# Reshaping an antibody interface against a GPW/gp25 family protein

The starting design is an antibody Fv against a GPW/gp25 family protein from Chloroflexota. Its heavy chain lies along a target helix, while its light chain meets the neighbouring loops.

Target: MSDITGRRWAFPPHLGDRNHFVLVDDDANIRQSIYVIIYTVPGERVMRPDFGCQIHDLIFWPVNPHTAAIAERYVQEAIERWEPRITLEKVDVSIGDYDHGQLIINIEYKRKDQHDPRSLVYPYYLLPE

Starting design: VH: EVQLVQSGAEVKKPGESLKISCKGSGYTYIYDAIGWVRQMPGKGLEWMGIILLDYSYARYSPSFQGQVTISADKSITTAYLQWSSLKASDTAMYYCARITRNIPLDYWGQGTLVTVSS VL: DIVMTQTPLSSPVTLGQPASISCRSSQSLLRGDGKTRLSWLQQRPGQPPRLLIYDLSNRASGVPDRFSGSGAGTDFTLKISRVEAEDVGVYYCMQDAREPITFGGGTKVEIK

Predicted structure:
Amino acid sequence: MSDITGRRWAFPPHLGDRNHFVLVDDDANIRQSIYVIIYTVPGERVMRPDFGCQIHDLIFWPVNPHTAAIAERYVQEAIERWEPRITLEKVDVSIGDYDHGQLIINIEYKRKDQHDPRSLVYPYYLLPE
Amino acid sequence: EVQLVQSGAEVKKPGESLKISCKGSGYTYIYDAIGWVRQMPGKGLEWMGIILLDYSYARYSPSFQGQVTISADKSITTAYLQWSSLKASDTAMYYCARITRNIPLDYWGQGTLVTVSS
Amino acid sequence: DIVMTQTPLSSPVTLGQPASISCRSSQSLLRGDGKTRLSWLQQRPGQPPRLLIYDLSNRASGVPDRFSGSGAGTDFTLKISRVEAEDVGVYYCMQDAREPITFGGGTKVEIK
């Protein structure tokens, strides 16, 4: 077993004290989970081949309201299926930077153990580089 | 061949409810959607909203949000446009049209004339 | 909302002569991949609209080659090289680059 100093230095420097670490980790863990759900292509995880989001089927589709509607539905389905710790309030996908094929994914949710609203905004590019 | 057949003309009084339909026949692809377009008498075209048939998922133009309900029944390839309480200003021709991945509004229904008068 | 402005409001033409209809958008419809999400619709008297042109210049199925679309950025043109009697009606431009989908006010083509 390493000494006590070694264990202290294993904590990431951007984490707060023990109380802040627990609170930040819970919220940060949920945010990271939502990110991973949206940006994982189904089939990437050998042990969970259905994990992820179908939004990646829209790569190279036209940037238009129809594509945005499908993306919105795909994101909603993926989060509802794979993130049970939240209640999803709204997913709104809009067209962002039209020139670069950007969709803007706006997500509103509440944690089931809390009543405070949360929101996240993620870009998704239909024209990958 | 793709066809969109709409329900027949309606004559209604203010305050009444109404649900009109748009039935697709022929082949409909998994990602196909139906859009609704209003044309007031003697006027141009107005976008109302879109529905994804497979998901029964609707998106509305801001001008029509809360004014109408767009819905679908996937099992009979039918989209619906519904009012809970009609106004005289709802008097218009209503069209449905198909939207595919690359081509917007490529097939149109024949239109449903809705007349709302006392 | 992207405003689509058409001119003229009415275009009387002689049979066999060309016609030209203009449409202007309040924002560029050109995308970085070269696509321009502009369409043209035709509505003959008493009939539903019909798609003529999509993606700026692509003719829809069954549309005669006398119809052509062109433009750049915010300025678009529908041309009919030789007007026939069946071309009478109202023509609309339309964009689906941004929500909501918006239409031009229409241009009535009629025979002198």
């Amino acid at each position: 077993m390493s000494d006590i100093t070694g264990r202290r230095w294993a904590f990431p420097p951007h984490l707060g004290d023990r109380n802040h670490f627990v609170l930040v980790d819970d919220d940060a863990n949920i945010r990271q989970s939502i990110y991973v759900i949206i940006y994982t292509v189904p089939g990437e995880r050998v042990m969970r081949p259905d994990f992820g989001c179908q939004i990646h089927d829209l790569i190279f589709w036209p940037v238009n309201p129809h594509t945005a509607a499908i993306a919105e539905r795909y994101v909603q389905e993926a989060i509802e299926r794979w993130e049970p710790r939240i209640t999803l309030e709204k997913v709104d996908v809009s067209i962002g930077d039209y020139d670069h094929g950007q969709l803007i994914i706006n997500i509103e949710y509440k944690r089931k153990d809390q009543h405070d609203p949360r929101s996240l905004v993620y870009p998704y590019y239909l024209l990958p580089e | 061949e793709v066809q969109l057949v709409q329900s027949g003309a309606e004559v209604k009084k203010p305050g009444e409810s109404l649900k009109i339909s748009c039935k697709g026949s022929g082949y409909t692809y998994i990602y196909d959607a139906i859009g609704w377009v209003r044309q007031m008498p003697g006027k141009g075209l107005e976008w109302m909203g879109i529905i994804l048939l497979d998901y029964s998922y609707a998106r509305y133009s801001p001008s029509f949000q809360g004014q109408v309900t767009i819905s679908a029944d996937k099992s009979i390839t039918t989209a619906y446009l519904q009012w809970s309480s009609l106004k005289a200003s709802d008097t218009a021709m209503y069209y449905c049209a198909r939207i595919t991945r690359n081509i917007p509004l490529d097939y149109w229904g024949q239109g449903t004339l809705v007349t709302v008068s006392s | 909302d992207i405003v689509m402005t058409q001119t003229p409001l009415s275009s009387p033409v002689t049979l066999g002569q060309p016609a030209s209809i203009s449409c202007r958008s309040s924002q560029s419809l050109l995308r970085g991949d070269g696509k321009t999400r502009l369409s043209w619709l035709q509505q003959r008297p008493g009939q539903p609209p019909r798609l003529l042109i999509y993606d700026l210049s692509n003719r829809a199925s069954g549309v005669p080659d006398r119809f052509s679309g062109s433009g750049a950025g915010t300025d678009f043109t529908l041309k009919i090289s030789r007007v026939e009697a069946e071309d009478v009606g109202v023509y609309y431009c339309m964009q689906d680059a941004r929500e909501p989908i918006t239409f031009g006010g229409g241009t009535k083509v009629e025979i002198k």

All structures and mutation effects here come from computation, with nothing measured by experiment. Numbering is sequential along each chain. Binder residues are marked heavy or light, and all others are the target's. The parent is the best design so far.

## Heavy Y55F + light R31S + light R37Y

Heavy Tyr55 rests on Arg73 and Glu77. Light Arg31 contacts Pro62, Val63, Tyr98 and Asp99, while light Arg37 grazes that area. What follows from replacing all three?

The predicted effect is strongly positive, and this mutant becomes the parent. Heavy Phe55 lies against Arg73 and Tyr74, and light Ser31 hydrogen-bonds to the Tyr98 backbone. Light Tyr37 covers Pro62 through Asn64 and bonds to the Val63 backbone. Neutral side chains may fit these loops better than two arginines, though no mutation earns individual credit.

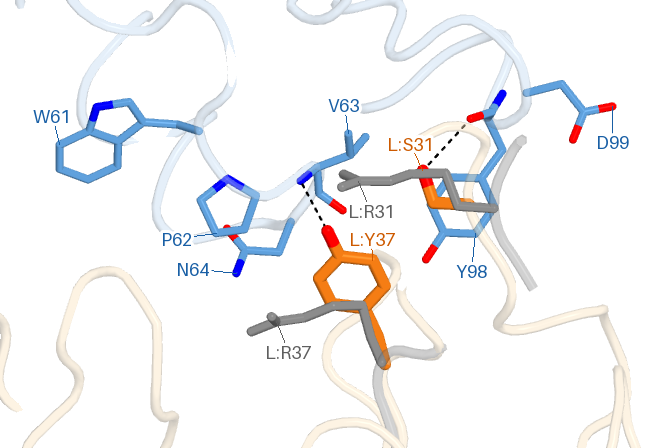
Light R31S + light R37Y near Val63 and Tyr98, with old side chains gray, new ones orange and target residues blue. Dashes in these pictures mark polar contacts in a single prediction; the description keeps to bonds found in a majority of the models.

## Heavy L52Y + light R98V

Heavy Leu52 touches Ala69 and Ile70, and light Arg98 bonds to the backbone of Ile95 and Gly96. How do a ring and a short branch compare?

The mutant is far inferior by the score. Heavy Tyr52 adds a bond to His66, but light Val98 loses both backbone bonds, a plausible cost of its nonpolar side chain.

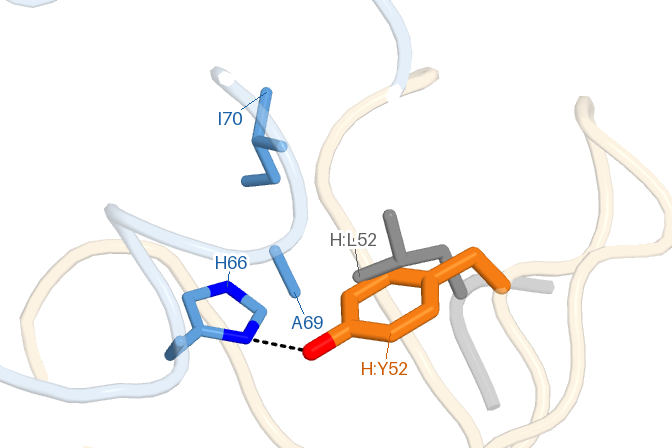
Heavy L52Y beside His66, Ala69 and Ile70.

## Heavy R59N + light A97K

Heavy Arg59 forms a salt bridge with Glu72 and bonds to the Ala68 and Val93 backbones. Light Ala97 touches Tyr98. What if the positive charge changes places?

Binding becomes much less likely by the model, which finds no reliable arrangement. Asparagine is probably too short, as well as uncharged, to replace that arginine.

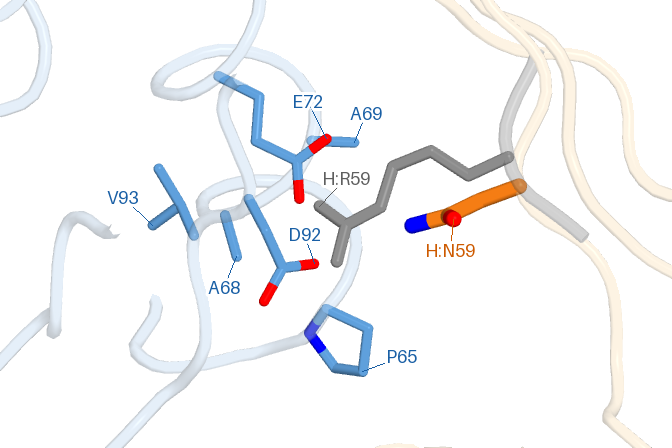
Heavy R59N with Ala68, Glu72 and Val93.

## Heavy Y57S + light Y37P

Heavy Tyr57 bonds to Glu72 and leans on Arg73, while light Tyr37 covers Pro62 through Asn64. What happens without these rings?

The predicted effect is negative. Both replacements only brush the target, suggesting that the tyrosines supply useful reach and hydrogen bonds.

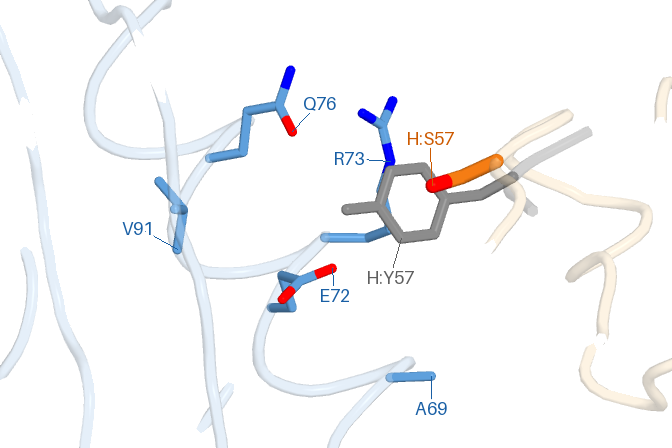
Heavy Y57S near Glu72 and Arg73.

## Heavy F55Y + heavy I99S + light L30V

Heavy Phe55 meets Arg73 and Tyr74, heavy Ile99 rests on His66, and light Leu30 skims Tyr98. How do an added hydroxyl and two smaller side chains fare?

By the score, they are far inferior. Heavy Tyr55 bonds to Gln76 but leaves Tyr74, and light Val30 stays peripheral. Heavy Ser99 scarcely reaches His66, so lost nonpolar packing may contribute.

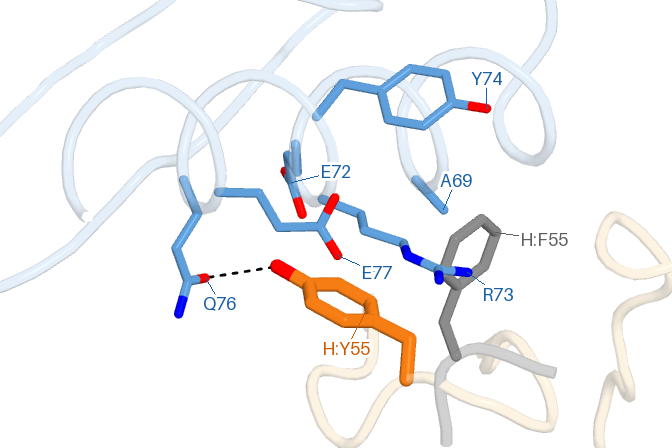
Heavy F55Y among Arg73, Tyr74 and Gln76.

## Heavy Y31V + light G32Y

Heavy Tyr31 sits against Trp61, Ile70 and Tyr74, hydrogen-bonding to the last. Light Gly32 pairs backbone to backbone with Tyr98. What comes of removing one ring and adding another?

The predicted effect is strongly negative. Light Tyr32 reaches Asp99, His100 and Leu127, but the backbone pairing disappears and heavy Val31 loses Tyr74. The added packing apparently cannot repay those losses.

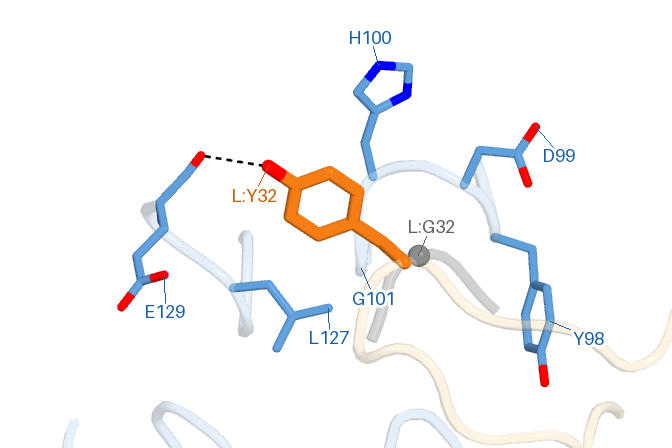
Light G32Y near Tyr98, Asp99, His100 and Leu127.

## Heavy R101N + light D33R + light Y37R

Heavy Arg101 lies on Trp61 and Pro62, light Asp33 on Leu127, and light Tyr37 along the Val63 loop. What does redistributing arginines do?

The mutant is less likely to bind, by the model. Light Arg33 gains a bond to the Leu127 backbone, but heavy Asn101 keeps only Trp61 and light Arg37 only Pro62. Thinner coverage of that loop may be responsible.

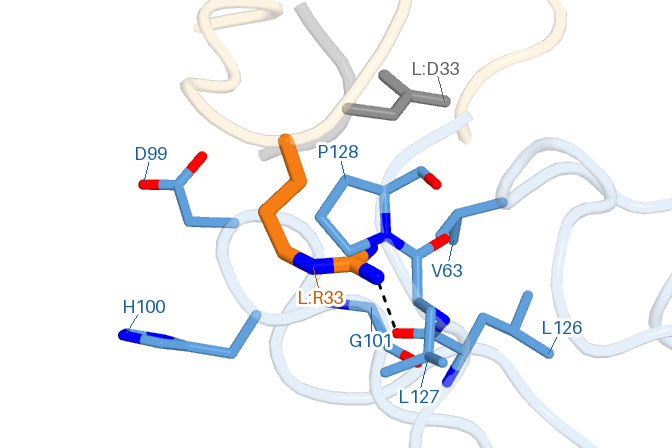
Light D33R beside Gly101, Leu126, Leu127 and Pro128.

## Light G32P + light D33S + light D96K

Light Gly32 bonds to Tyr98, light Asp33 touches Leu127, and light Asp96 grazes Asn64 and Pro65. How does a stiffer, more positive surface compare?

It is far inferior by the score, and its placement is uncertain. Proline restricts the backbone and lysine reverses a charge, but there are no dependable contacts to identify the cause.

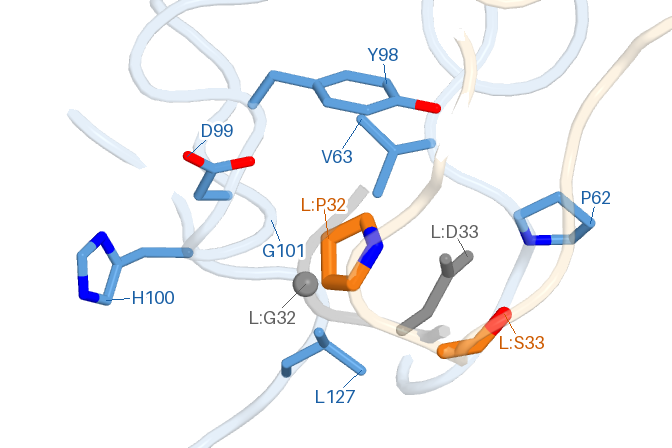
Light G32P + light D33S near Tyr98 and Leu127.

## Heavy Y57P + heavy R59Q + light A97H

Heavy Tyr57 and heavy Arg59 both engage Glu72, while light Ala97 meets Tyr98. What do proline, glutamine and histidine make of these sites?

The predicted effect is strongly negative, with no trustworthy docking. Removing both partners of Glu72 is a likely reason, and proline may also distort the backbone.

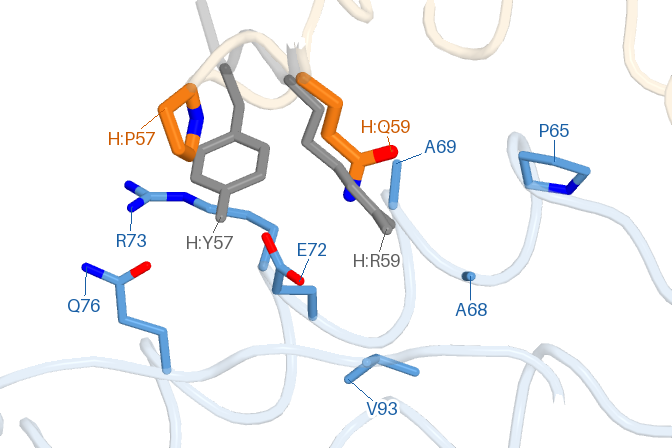
Heavy Y57P + heavy R59Q, laid onto the parent's pose, near Glu72, Arg73 and Val93.

## Heavy R59N + heavy R101I

Heavy Arg59 pairs with Glu72, and heavy Arg101 covers Trp61 and Pro62. What if both become neutral?

The model finds binding much less likely and cannot place the antibody with confidence. Every mutant lacking heavy Arg59 shares this result, which implicates it without isolating it.

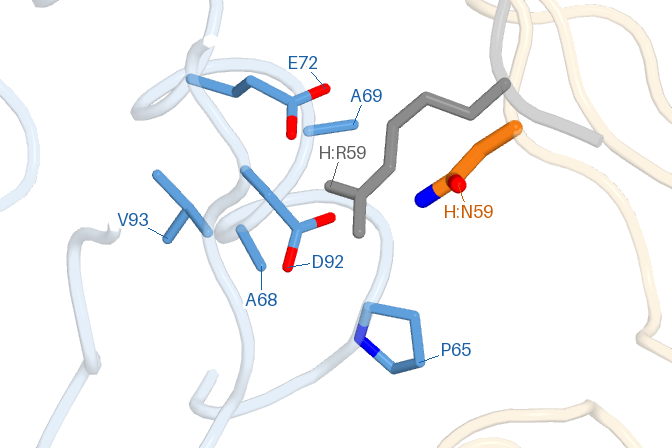
Heavy R59N beside Ala69, Glu72 and Val93.

## Heavy I30K + heavy Y31H + heavy F55Y

Heavy Ile30 has no lasting contact, while heavy Tyr31 and heavy Phe55 both touch Tyr74. How do a lysine and two different rings fare?

The score is essentially unchanged, so the parent stays. Heavy Lys30 skims Gln54, and both heavy His31 and heavy Tyr55 bond to Tyr74. Histidine may preserve tyrosine's polar role, although opposing effects could also cancel.

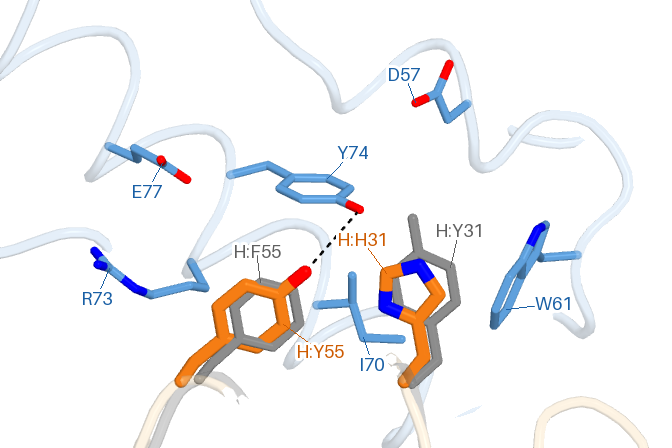
Heavy Y31H + heavy F55Y around Trp61, Ile70 and Tyr74.

## Heavy Y31F + light Y37R

Heavy Tyr31 bonds to Tyr74, and light Tyr37 to the Val63 backbone. What happens when both tyrosines go?

The mutant is far inferior by the score. Heavy Phe31 retains the packing but has no hydroxyl for Tyr74, and light Arg37 holds only Pro62. The missing hydrogen bonds probably matter.

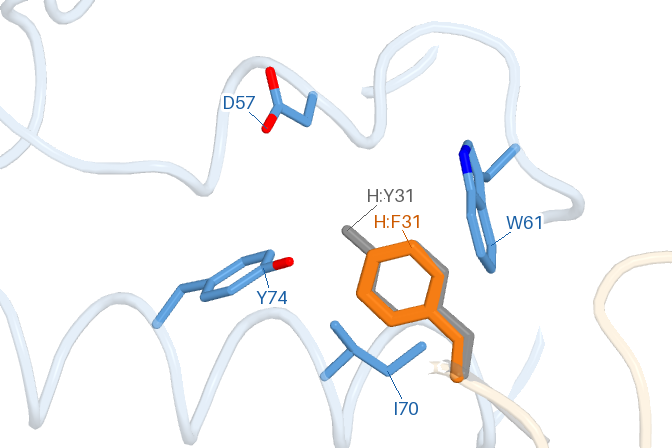
Heavy Y31F with Trp61, Ile70 and Tyr74.

## Heavy Y31D + heavy R101P

Heavy Tyr31 and heavy Arg101 both lean on Trp61. How does that site take an acid and a proline?

The predicted effect is strongly negative, and no convincing complex emerges. Aspartate may suit this largely nonpolar patch poorly, while proline could reshape its loop.

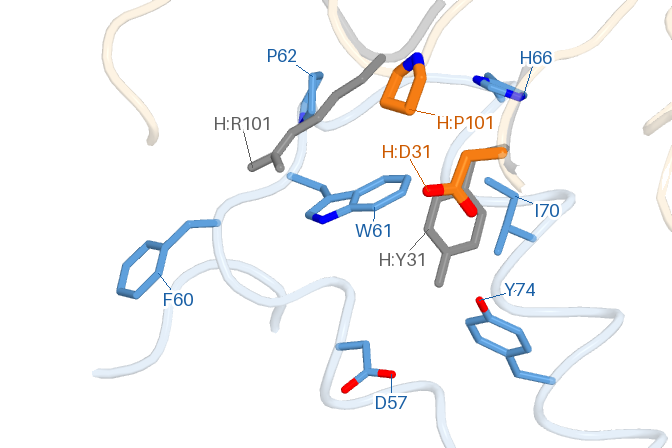
Heavy Y31D + heavy R101P near Trp61, Pro62 and Ile70.

## Heavy Y31T + light D33E + light D96G

Heavy Tyr31 spans Trp61, Ile70 and Tyr74, light Asp33 meets Leu127, and light Asp96 brushes Asn64 and Pro65. What does resizing them do?

By the model, binding is much less likely. Both light positions keep their contacts, but heavy Thr31 makes no stable ones, so it is the leading suspect.

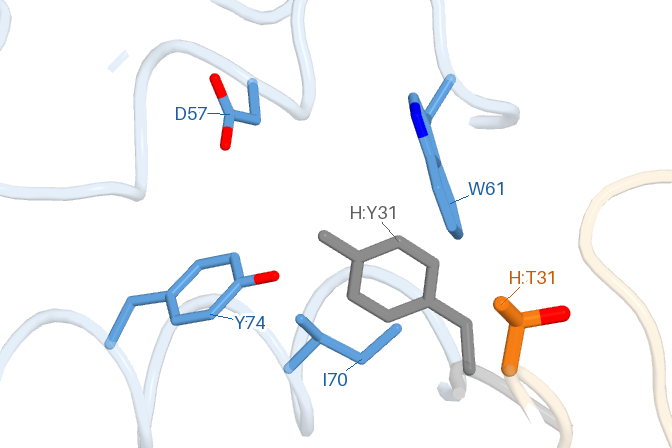
Heavy Y31T beside Trp61, Ile70 and Tyr74.

## Heavy I30K + light E99D

Heavy Ile30 lacks a steady partner, and light Glu99 rests on Pro65. What do an added charge and a shorter acid bring?

The mutant is superior by the score and becomes the parent. Heavy Lys30 grazes Gln54 and Tyr74, while light Asp99 still meets Pro65. These contacts do not explain the gain.

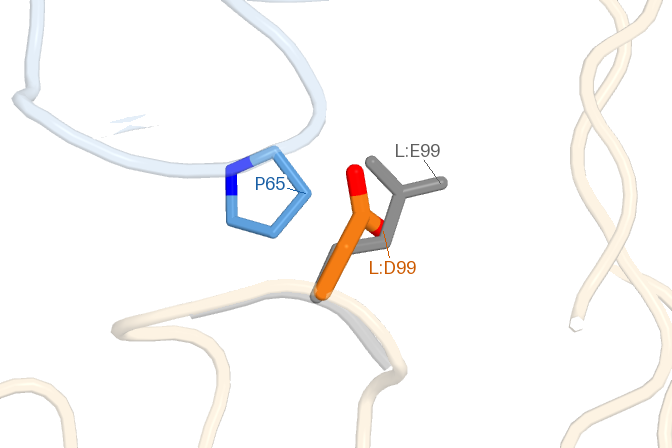
Light E99D next to Pro65.

## Heavy Y31F + heavy F55Y + light A97S

Heavy Tyr31 bonds to Tyr74, heavy Phe55 lies against it, and light Ala97 now only skims the target. What if the hydroxyl moves between the rings and alanine gains one?

The predicted effect is negative. Heavy Tyr55 bonds to Tyr74 and the light Ser97 backbone to Tyr98, but heavy Phe31 loses Tyr74. Which position supplies that bond may matter.

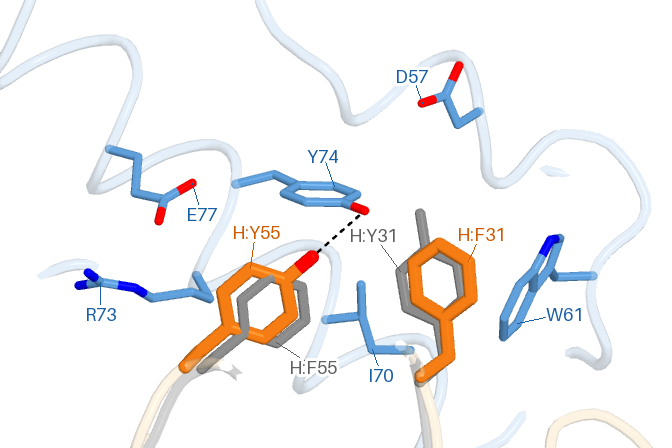
Heavy Y31F + heavy F55Y around Ile70, Arg73 and Tyr74.

## Light G32P + light D33M + light D99N

Light Gly32 pairs with Tyr98, light Asp33 touches Leu127, and light Asp99 meets Pro65. How does a greasier, less acidic surface fare?

It is inferior by the score. Light Pro32 and light Met33 broaden the packing, and light Asn99 keeps Pro65. However, bonds to the Tyr98 and Gly96 backbones vanish, which may outweigh the extra contact.

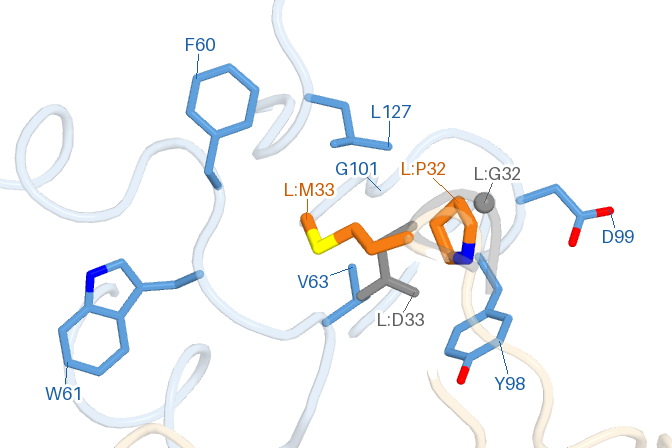
Light G32P + light D33M among Phe60, Trp61, Tyr98 and Leu127.

## What this target wants

The best design carries heavy I30K + heavy Y55F + light R31S + light R37Y + light E99D. It is far superior to the start by the score, with a confidently predicted interface.

Final design: VH: EVQLVQSGAEVKKPGESLKISCKGSGYTYKYDAIGWVRQMPGKGLEWMGIILLDFSYARYSPSFQGQVTISADKSITTAYLQWSSLKASDTAMYYCARITRNIPLDYWGQGTLVTVSS VL: DIVMTQTPLSSPVTLGQPASISCRSSQSLLSGDGKTYLSWLQQRPGQPPRLLIYDLSNRASGVPDRFSGSGAGTDFTLKISRVEAEDVGVYYCMQDARDPITFGGGTKVEIK

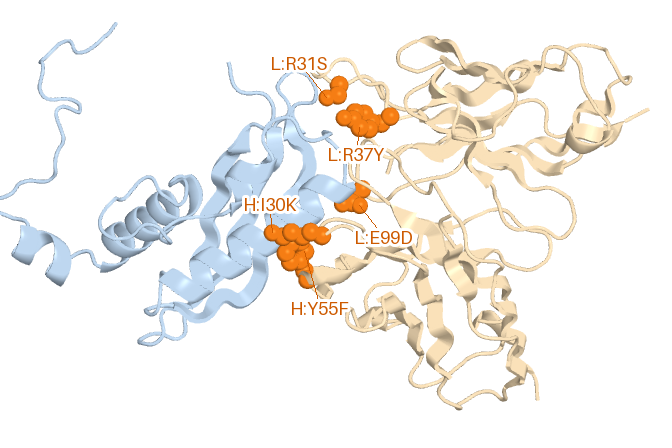
The final complex, with the target pale blue, the binder pale orange and side chains that differ from the start as orange spheres.

Because the mutations come in groups, preferences at single positions remain inferences. Along the helix, the predictions favor heavy Arg59 and heavy Tyr57 facing Glu72, with aliphatic heavy Leu52 and heavy Ile99 near Ile70 and His66. Heavy position 31 appears to need a ring that covers Trp61 and Ile70 while hydrogen-bonding to Tyr74. Phenylalanine suffices at heavy 55, and heavy Arg101 supplies reach across Trp61 and Pro62.

At the loops, the predictions favor hydrogen bonds to the target's backbone: light Tyr37 to Val63, small light Ser31 and light Gly32 to Tyr98, and light Arg98 to the adjoining Ile95 and Gly96. They argue against shortening heavy Arg59, removing the ring at heavy 31, putting prolines at contact sites, or trading backbone hydrogen bonds for bulk.